# Substitutions in a minibinder against a Caenorhabditis Skp1-related protein

Target, a Skp1-related protein from Caenorhabditis: MPTALYKLKSEDGQIFEVERAPMIVSSFINQKFIDQGANDRNCDRMEPILLPFNGSIISMIIKWLYHHQNEAPMSKKLRYCEFQDWDKEFFKMESGVLFALLNAAHALGIEDLMNMGCSAAAELIRGKNTEEIRKIYGIRTDEEQMEDALAAGGEGTSTTTFTVD

Starting binder, an 80-residue minibinder: DEEEKIRLKSQVKIYSKIFDEVLELLKEESSDKDELTDKIEEIAKIFIEKLKEEAGGNKELFEEFVKEMKEKVKKILKEL

Folding the sequences together gives this model.
């Protein structure tokens, strides 16, 4: 018997065909299935559920949900040092990607993923000075703003150097 | 407008949760209390600056976040 597949659509138009069971962990996605009357008999005819995130983020979330699908909800928040190796490897990503993932996990109501991601984000601060932390959280120093202005005028995509004012 | 307010509320919640994790991480450092206090306050400033940039003109949400951050710092410093 073929497995019933439900369709999710990212904001950039990617379609993901998924089993329902791993997706129930997301309160948002589960509620969308319920609201649309989605079931194994009609899922092939249903319009995809629109998720307002890019396909790369949705793909990562689906991967995480599948990996954890046979686990009970976590009884307490895990600290980064308690992560399994798979999860530590999963969270090896650029900080901007991590924050995008956190936003999506929160919006989709995936509490365990959001809590783990927050722990992973906090771990980025370990051993860092304030300048390094500002870079991680996207807060640019006055010096970096000055350097980017110079680069845009002379080093980025241009051959012309200009005065920083 | 309501979408932007909801997005900002989500950002407030996420940064608040991250800061909780940061505080637990810093509490475990074997630094002296004065040095740890300075670091905690500096990181709190960084998070407040970040959310100030993202809050735009939404002063209510920003002020709620600042109040929350101050309470978190006050609580953890009592435990040191």
């Amino acid at each position: 018997m073929p497995t019933a597949l439900y369709k999710l659509k990212s904001e950039d138009g990617q379609i993901f065909e998924v089993e329902r069971a791993p997706m129930i962990v997301s309160s948002f996605i589960n509620q969308k299935f319920i609201d649309q009357g989605a079931n194994d008999r009609n899922c092939d005819r249903m319009e995809p559920i629109l998720l307002p995130f890019n396909g790369s983020i949705i793909s990562m979330i689906i991967k995480w949900l599948y990996h954890h699908q046979n686990e009970a909800p976590m009884s307490k928040k895990l600290r980064y040092c308690e992560f399994q190796d798979w999860d530590k490897e999963f969270f090896k990503m650029e900080s901007g990607v991590l924050f995008a993932l956190l936003n999506a996990a929160h919006a989709l109501g995936i509490e365990d993923l959001m809590n783990m991601g927050c722990s992973a984000a906090a771990e980025l601060i370990r051993g860092k000075n304030t300048e390094e932390i500002r870079k991680i959280y996207g807060i640019r120093t006055d010096e970096e703003q000055m350097e980017d202005a110079l680069a845009a005028g002379g080093e980025g995509t241009s051959t012309t150097t200009f005065t920083v004012d | 407008d309501e979408e932007e307010k909801i997005r900002l509320k989500s950002q407030v919640k996420i940064y608040s949760k991250i800061f909780d994790e940061v505080l637990e991480l810093l509490k475990e450092e074997s630094s002296d209390k004065d040095e740890l206090t300075d670091k905690i306050e500096e990181i709190a400033k960084i998070f407040i600056e970040k959310l100030k940039e993202e809050a735009g003109g939404n002063k209510e949400l920003f002020e709620e976040f600042v109040k929350e951050m101050k309470e978190k710092v006050k609580k953890i410093l009592k435990e040191l």

All structures and binding changes described here are computer predictions, not laboratory measurements.

Design 1. K39R changes a lysine on the binder's second helix that only grazes target K128. The design ranks higher than the starting binder and becomes the parent sequence. R39 forms a hydrogen bond to the backbone of target K128, and binder E29 gains a salt bridge with target R126. Arginine keeps the positive charge, but its longer reach and extra hydrogen-bond donors probably suit the backbone of this target loop.

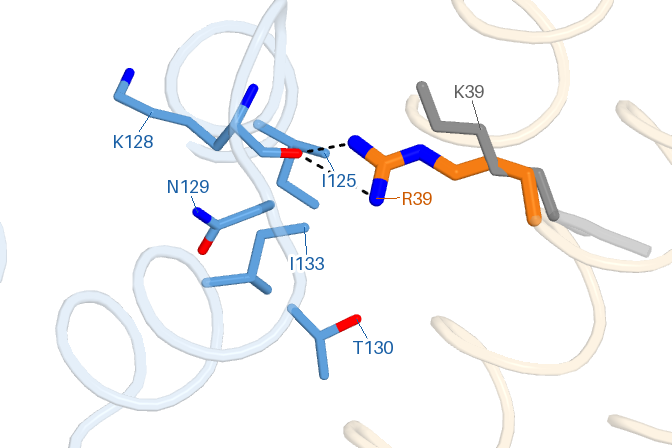
K39R beside target K128, N129 and T130, with the old side chain in gray, the new one in orange and target residues in blue. In every panel, a dashed line is a polar contact in that particular model; only those that persist from model to model count as bonds in the text.

Design 2. I46V shortens a helix 2 residue that lies against target T130, I133, R134 and I139. The calculation shows no clear preference, and the parent sequence stays. V46 still meets target I133 and R134 but no longer reaches the other two. The remaining nonpolar contact appears sufficient to match isoleucine.

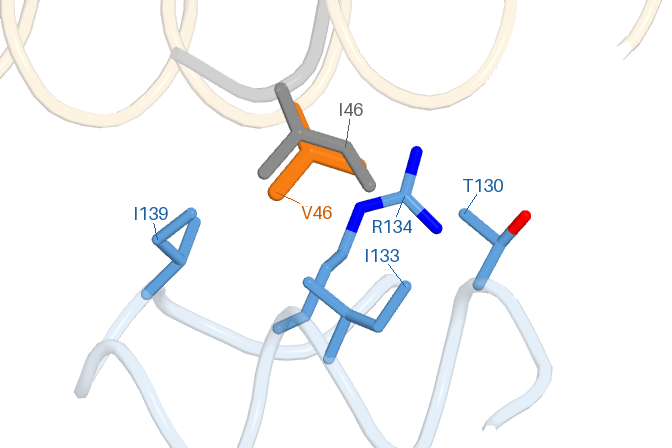
I46V with target T130, I133, R134 and I139.

Design 3. Y15F removes the hydroxyl from a helix 1 tyrosine that rests on target Y137. The substitution is predicted to be harmless but brings no gain, so it is not kept. F15 rests on the same target tyrosine, which suggests that the ring supplies the contact and the hydroxyl adds little.

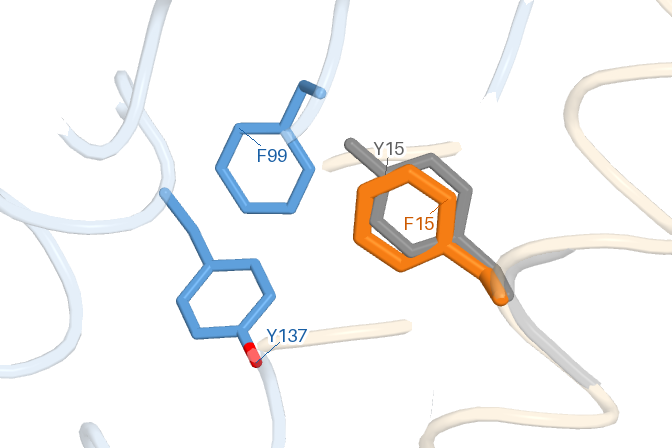
Y15F with target F99 and Y137.

Design 4. K74P puts proline into helix 3, replacing a lysine that brushes target V164. This design is predicted to bind worse and is dropped. P74 has no lasting contact with the target, and binder I46 loses touch with target I139. Proline lacks the backbone NH needed for helical hydrogen bonding, so a disturbed helix is a likelier cause than the loss of a marginal contact.

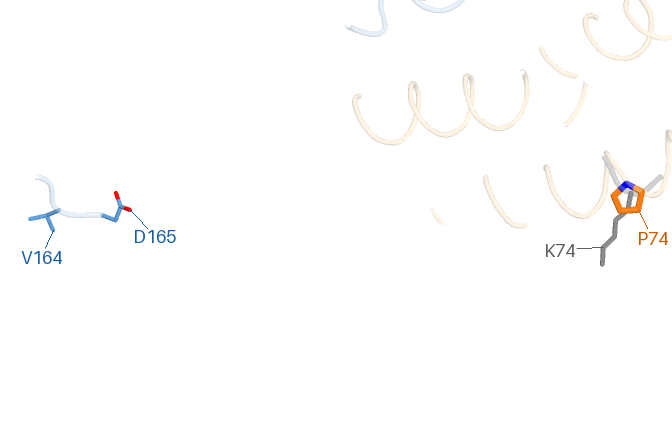
K74P near target V164 and D165.

Design 5. E49D shortens a helix 2 glutamate that forms a salt bridge with target R134. The ranking is essentially unchanged, and E49 is retained. D49 makes the same salt bridge, so the flexible target arginine seems able to pair with an acid of either length.

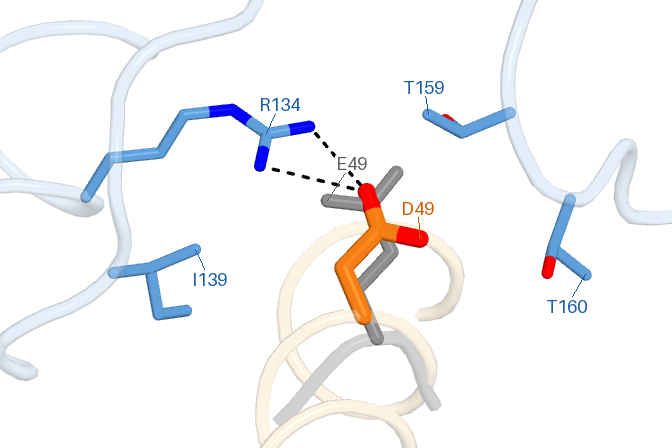
E49D with target R134, I139 and T160.

Design 6. E21M/I46M introduces a methionine on each of the first two helices. In the parent sequence, E21 forms a salt bridge with target K77 and touches target S119, while I46 lies against target T130, I133, R134 and I139. The result is a predicted gain, and this design becomes the parent sequence. M21 gives up the salt bridge and lies along target K77, R79 and S119, while M46 keeps all the partners of the isoleucine. Elsewhere, binder K17 gains a hydrogen bond to the backbone of target K76, and binder K52 gains one to target T160. Flexible, unbranched methionine may fit these surfaces more closely, but this comparison alone cannot say which substitution matters.

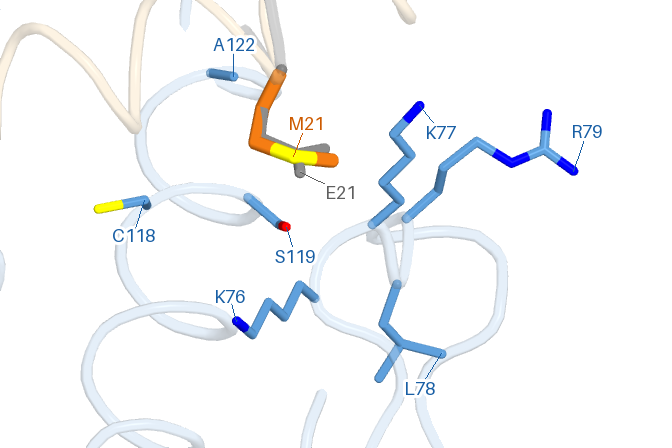
E21M with target K77, R79 and S119.

Design 7. V22I/F47V enlarges a helix 1 valine that contacts target A122 and I125, and shrinks a helix 2 phenylalanine that contacts target Y137. The pair is disfavored by the calculation and is discarded. I22 keeps both partners, whereas V47 makes no consistent target contact, and binder I43 loses its contact with target I125. A gap left by the aromatic ring is a plausible cause, although the two substitutions are not separated here.

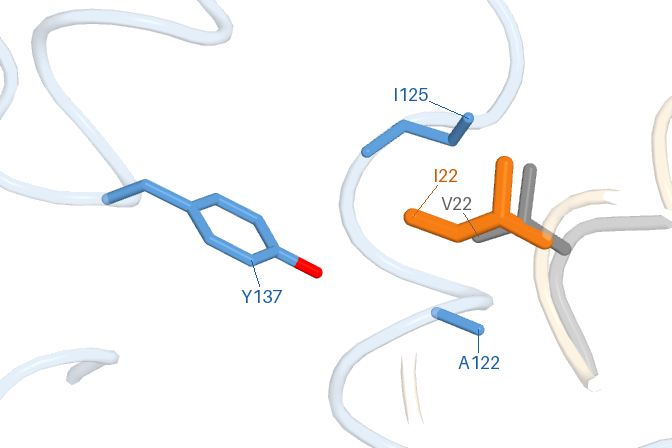
V22I with target A122, I125 and Y137.

Design 8. I14V/L25V trims two nonpolar residues on helix 1. I14 sits against target L102, N103 and H106, and L25 against target R126. The design ranks lower, so the parent sequence is kept. V14 no longer reaches target N103, while V25 keeps target R126 and adds A122 and I125. The hydrogen bond from binder Q11 to target N103 disappears, as does the contact of binder Y15 with target Y137. These losses cluster around position 14, which hints at looser packing there without proving it.

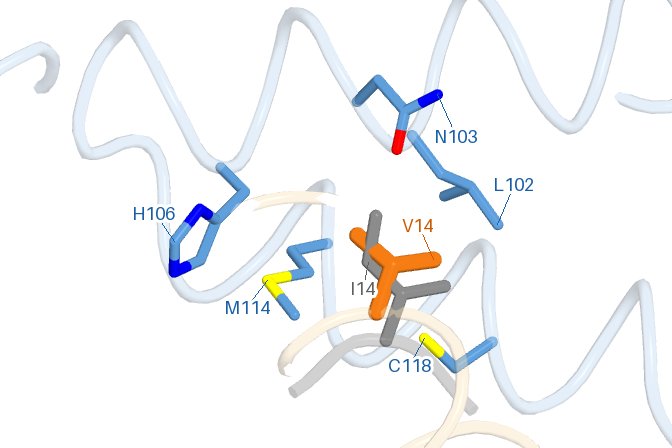
I14V with target L102, N103 and H106.

Design 9. Q11I/I14V replaces the helix 1 glutamine that hydrogen-bonds to target N103 and again shortens I14, which contacts target L102, N103 and H106. A predicted loss follows, and neither substitution is carried forward. I11 has no polar side-chain group and only skims target N103, while V14 this time loses target H106. Both designs containing V14 rank lower, consistent with valine being too small for this patch, though the missing Q11 hydrogen bond may also contribute.

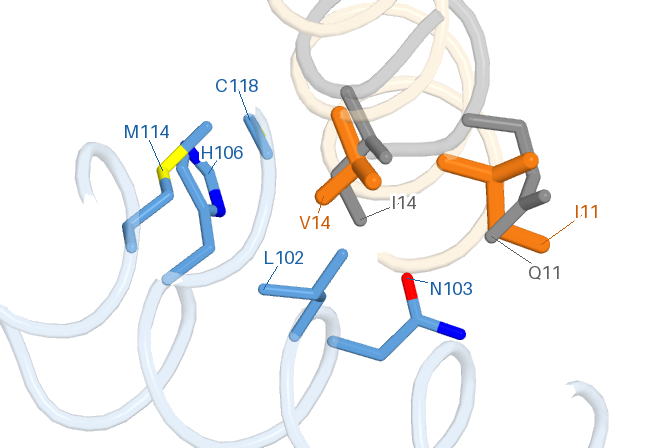
Q11I and I14V with target L102, N103 and H106.

Design 10. Y15N/E28R changes two helix 1 residues: the tyrosine that rests on target Y137 and a glutamate that forms a salt bridge with target R79. The combination is predicted to be harmful and is set aside. N15 has no stable contact with the target, and R28 puts a positive charge beside target R79. Either the lost ring, which phenylalanine preserved in design 3, or the charge repulsion could explain the result.

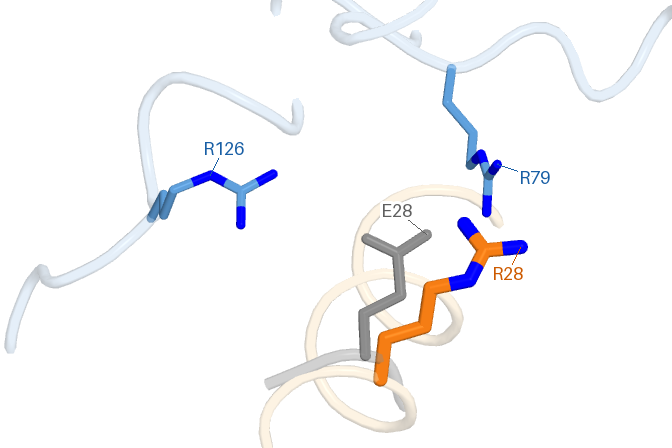
E28R with target R79 and R126.

Design 11. V22I, now alone, adds a carbon to the valine that contacts target A122 and I125. It ranks about level with the parent sequence, which is retained. I22 touches the same target residues, so the site appears to accept either branched side chain. This points to F47V as the likely source of the loss in design 7.

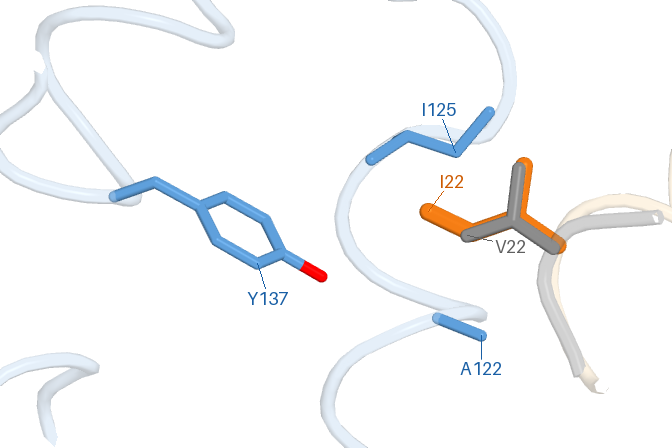
V22I with target A122, I125 and Y137.

Design 12. L25V, also alone, shortens the leucine that lies against target R126. Predicted binding is about the same, and L25 stays. V25 touches target A122 and R126, and binder E28 forms a salt bridge with target R126 in place of the one from binder E29. This part of the interface seems able to rearrange at little cost, which makes I14V the likelier cause of the loss in design 8.

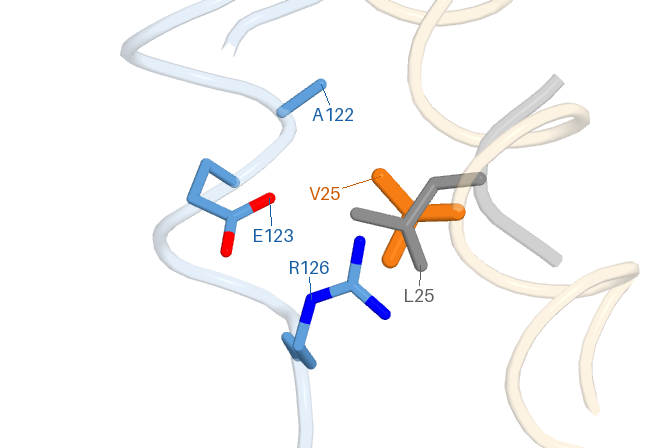
L25V with target A122, E123 and R126.

Design 13. R39M/E53K alters two charged residues on helix 2. R39 hydrogen-bonds to the backbone of target K128, while E53 forms a salt bridge with target R140 and touches target Q145. The design is predicted to bind worse and is not adopted. M39 makes only glancing contact with target K128, T130 and I133, and K53 only with target Q145. Methionine cannot donate the hydrogen bond and lysine cannot pair with arginine, so either substitution, or both, may be responsible.

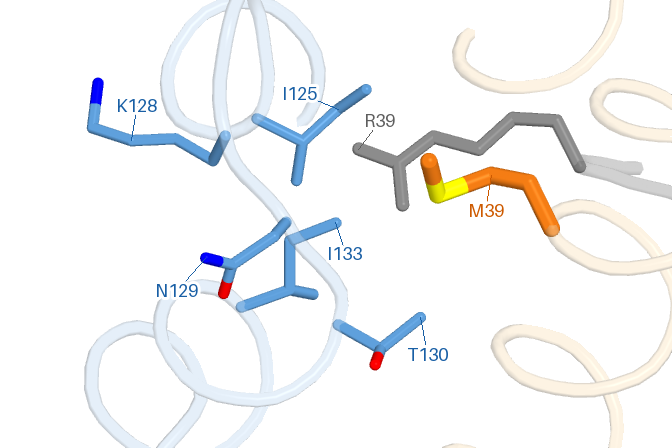
R39M with target K128, T130 and I133.

Design 14. M21E restores the original glutamate in place of the methionine that lies along target K77, R79 and S119. The calculation scarcely distinguishes the two, and the parent sequence keeps M21. E21 regains its salt bridge with target K77 and still touches target S119, so charge pairing and nonpolar packing appear interchangeable here. Because this design retains M46, the gain in design 6 probably comes mainly from I46M.

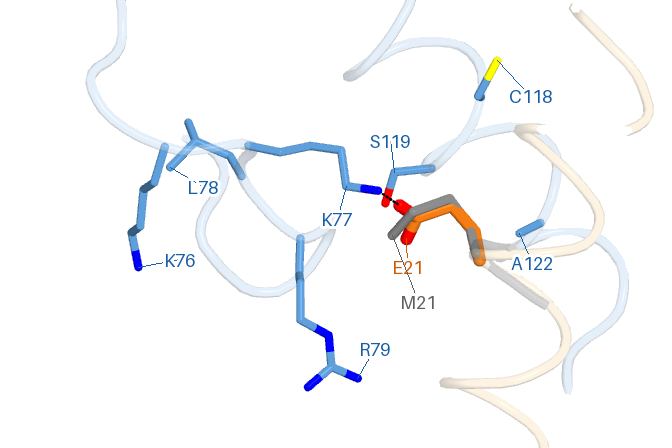
M21E with target K77, R79 and S119.

Design 15. V12A shrinks a helix 1 residue that has no persistent contact with the target. The substitution is disfavored by the calculation and is left out. A12 does not engage the target either, so direct contacts do not explain the result. Binder Y15 loses target Y137 and binder K17 changes partners, which may mean that V12 helps hold helix 1 in position.

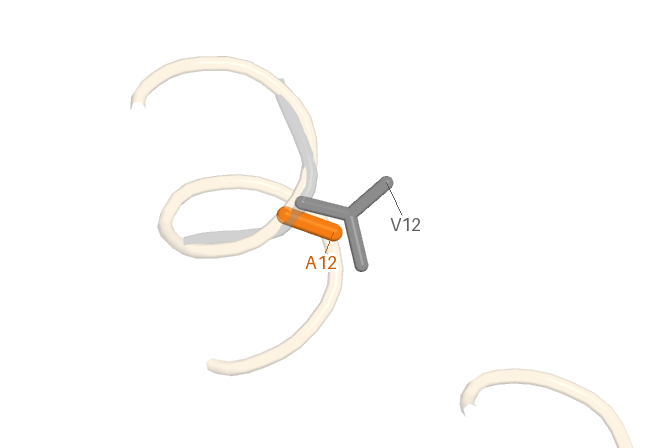
V12A, with no target residue near enough to be drawn.

Design 16. R39K/E49P changes two helix 2 residues. R39 hydrogen-bonds to the backbone of target K128, while E49 forms a salt bridge with target R134, makes a backbone hydrogen bond with target Q145 and touches target T160. The design ranks far lower, and the parent sequence stands. K39 has no sustained target contact, and P49 only touches target Q145. On helix 1, binder Q11, K13 and Y15 lose contacts as well. R39K undoes the helpful substitution of design 1, while proline removes the salt bridge and may distort helix 2. The large predicted loss probably reflects both.

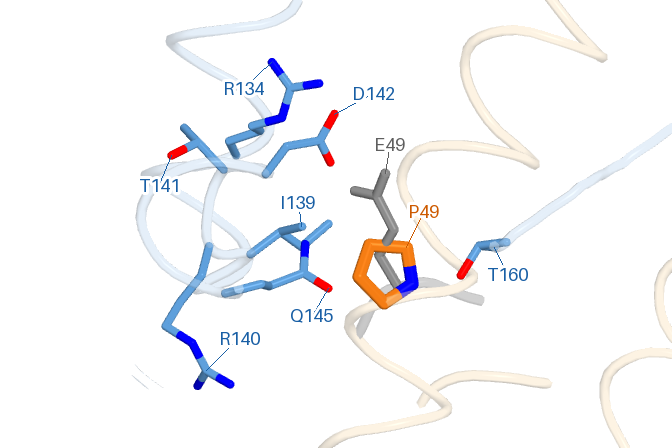
E49P with target R134, Q145 and T160.

The best design overall is design 6, which carries E21M/K39R/I46M. It ranks higher than the starting binder, and its interface is predicted with confidence.

Final binder: DEEEKIRLKSQVKIYSKIFDMVLELLKEESSDKDELTDRIEEIAKMFIEKLKEEAGGNKELFEEFVKEMKEKVKKILKEL

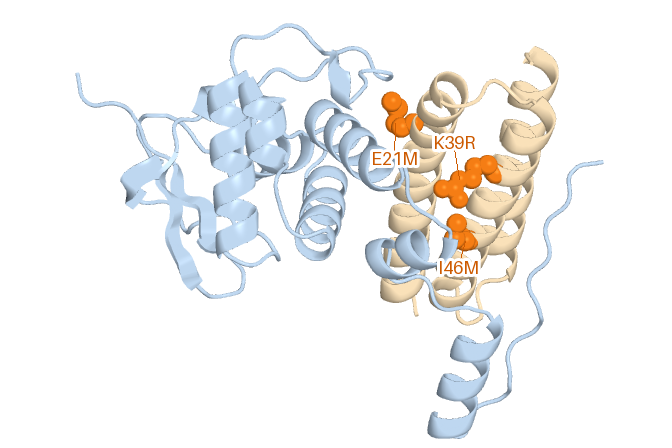
The final complex, with the target in pale blue, the binder in pale orange and the side chains that differ from the start as orange spheres.

The predictions favor a binder with a well-filled nonpolar center. Binder I14 covers target L102, N103 and H106, while I18 and V22 cover the target helix running from C118 to I125. Aromatic residues at binder positions 15 and 47 meet target Y137, with tyrosine or phenylalanine acceptable at 15. Methionine appears to be the best residue tried at binder position 46, against target T130, I133, R134 and I139. Binder positions 22 and 25 tolerate small changes in nonpolar size, and 21 takes methionine or glutamate.

Around that center, the calculation favors arginine at binder position 39 for the backbone of target K128, and either acid at 49 preserves the pairing with target R134. Binder Q11, E28 and E53 complement target N103, R79 and R140 and seem worth keeping, though each is only changed alongside another residue. The predictions argue against proline within the binder's helices, smaller side chains at 12 and probably at 14 and 47, and positive charges facing the target's arginines.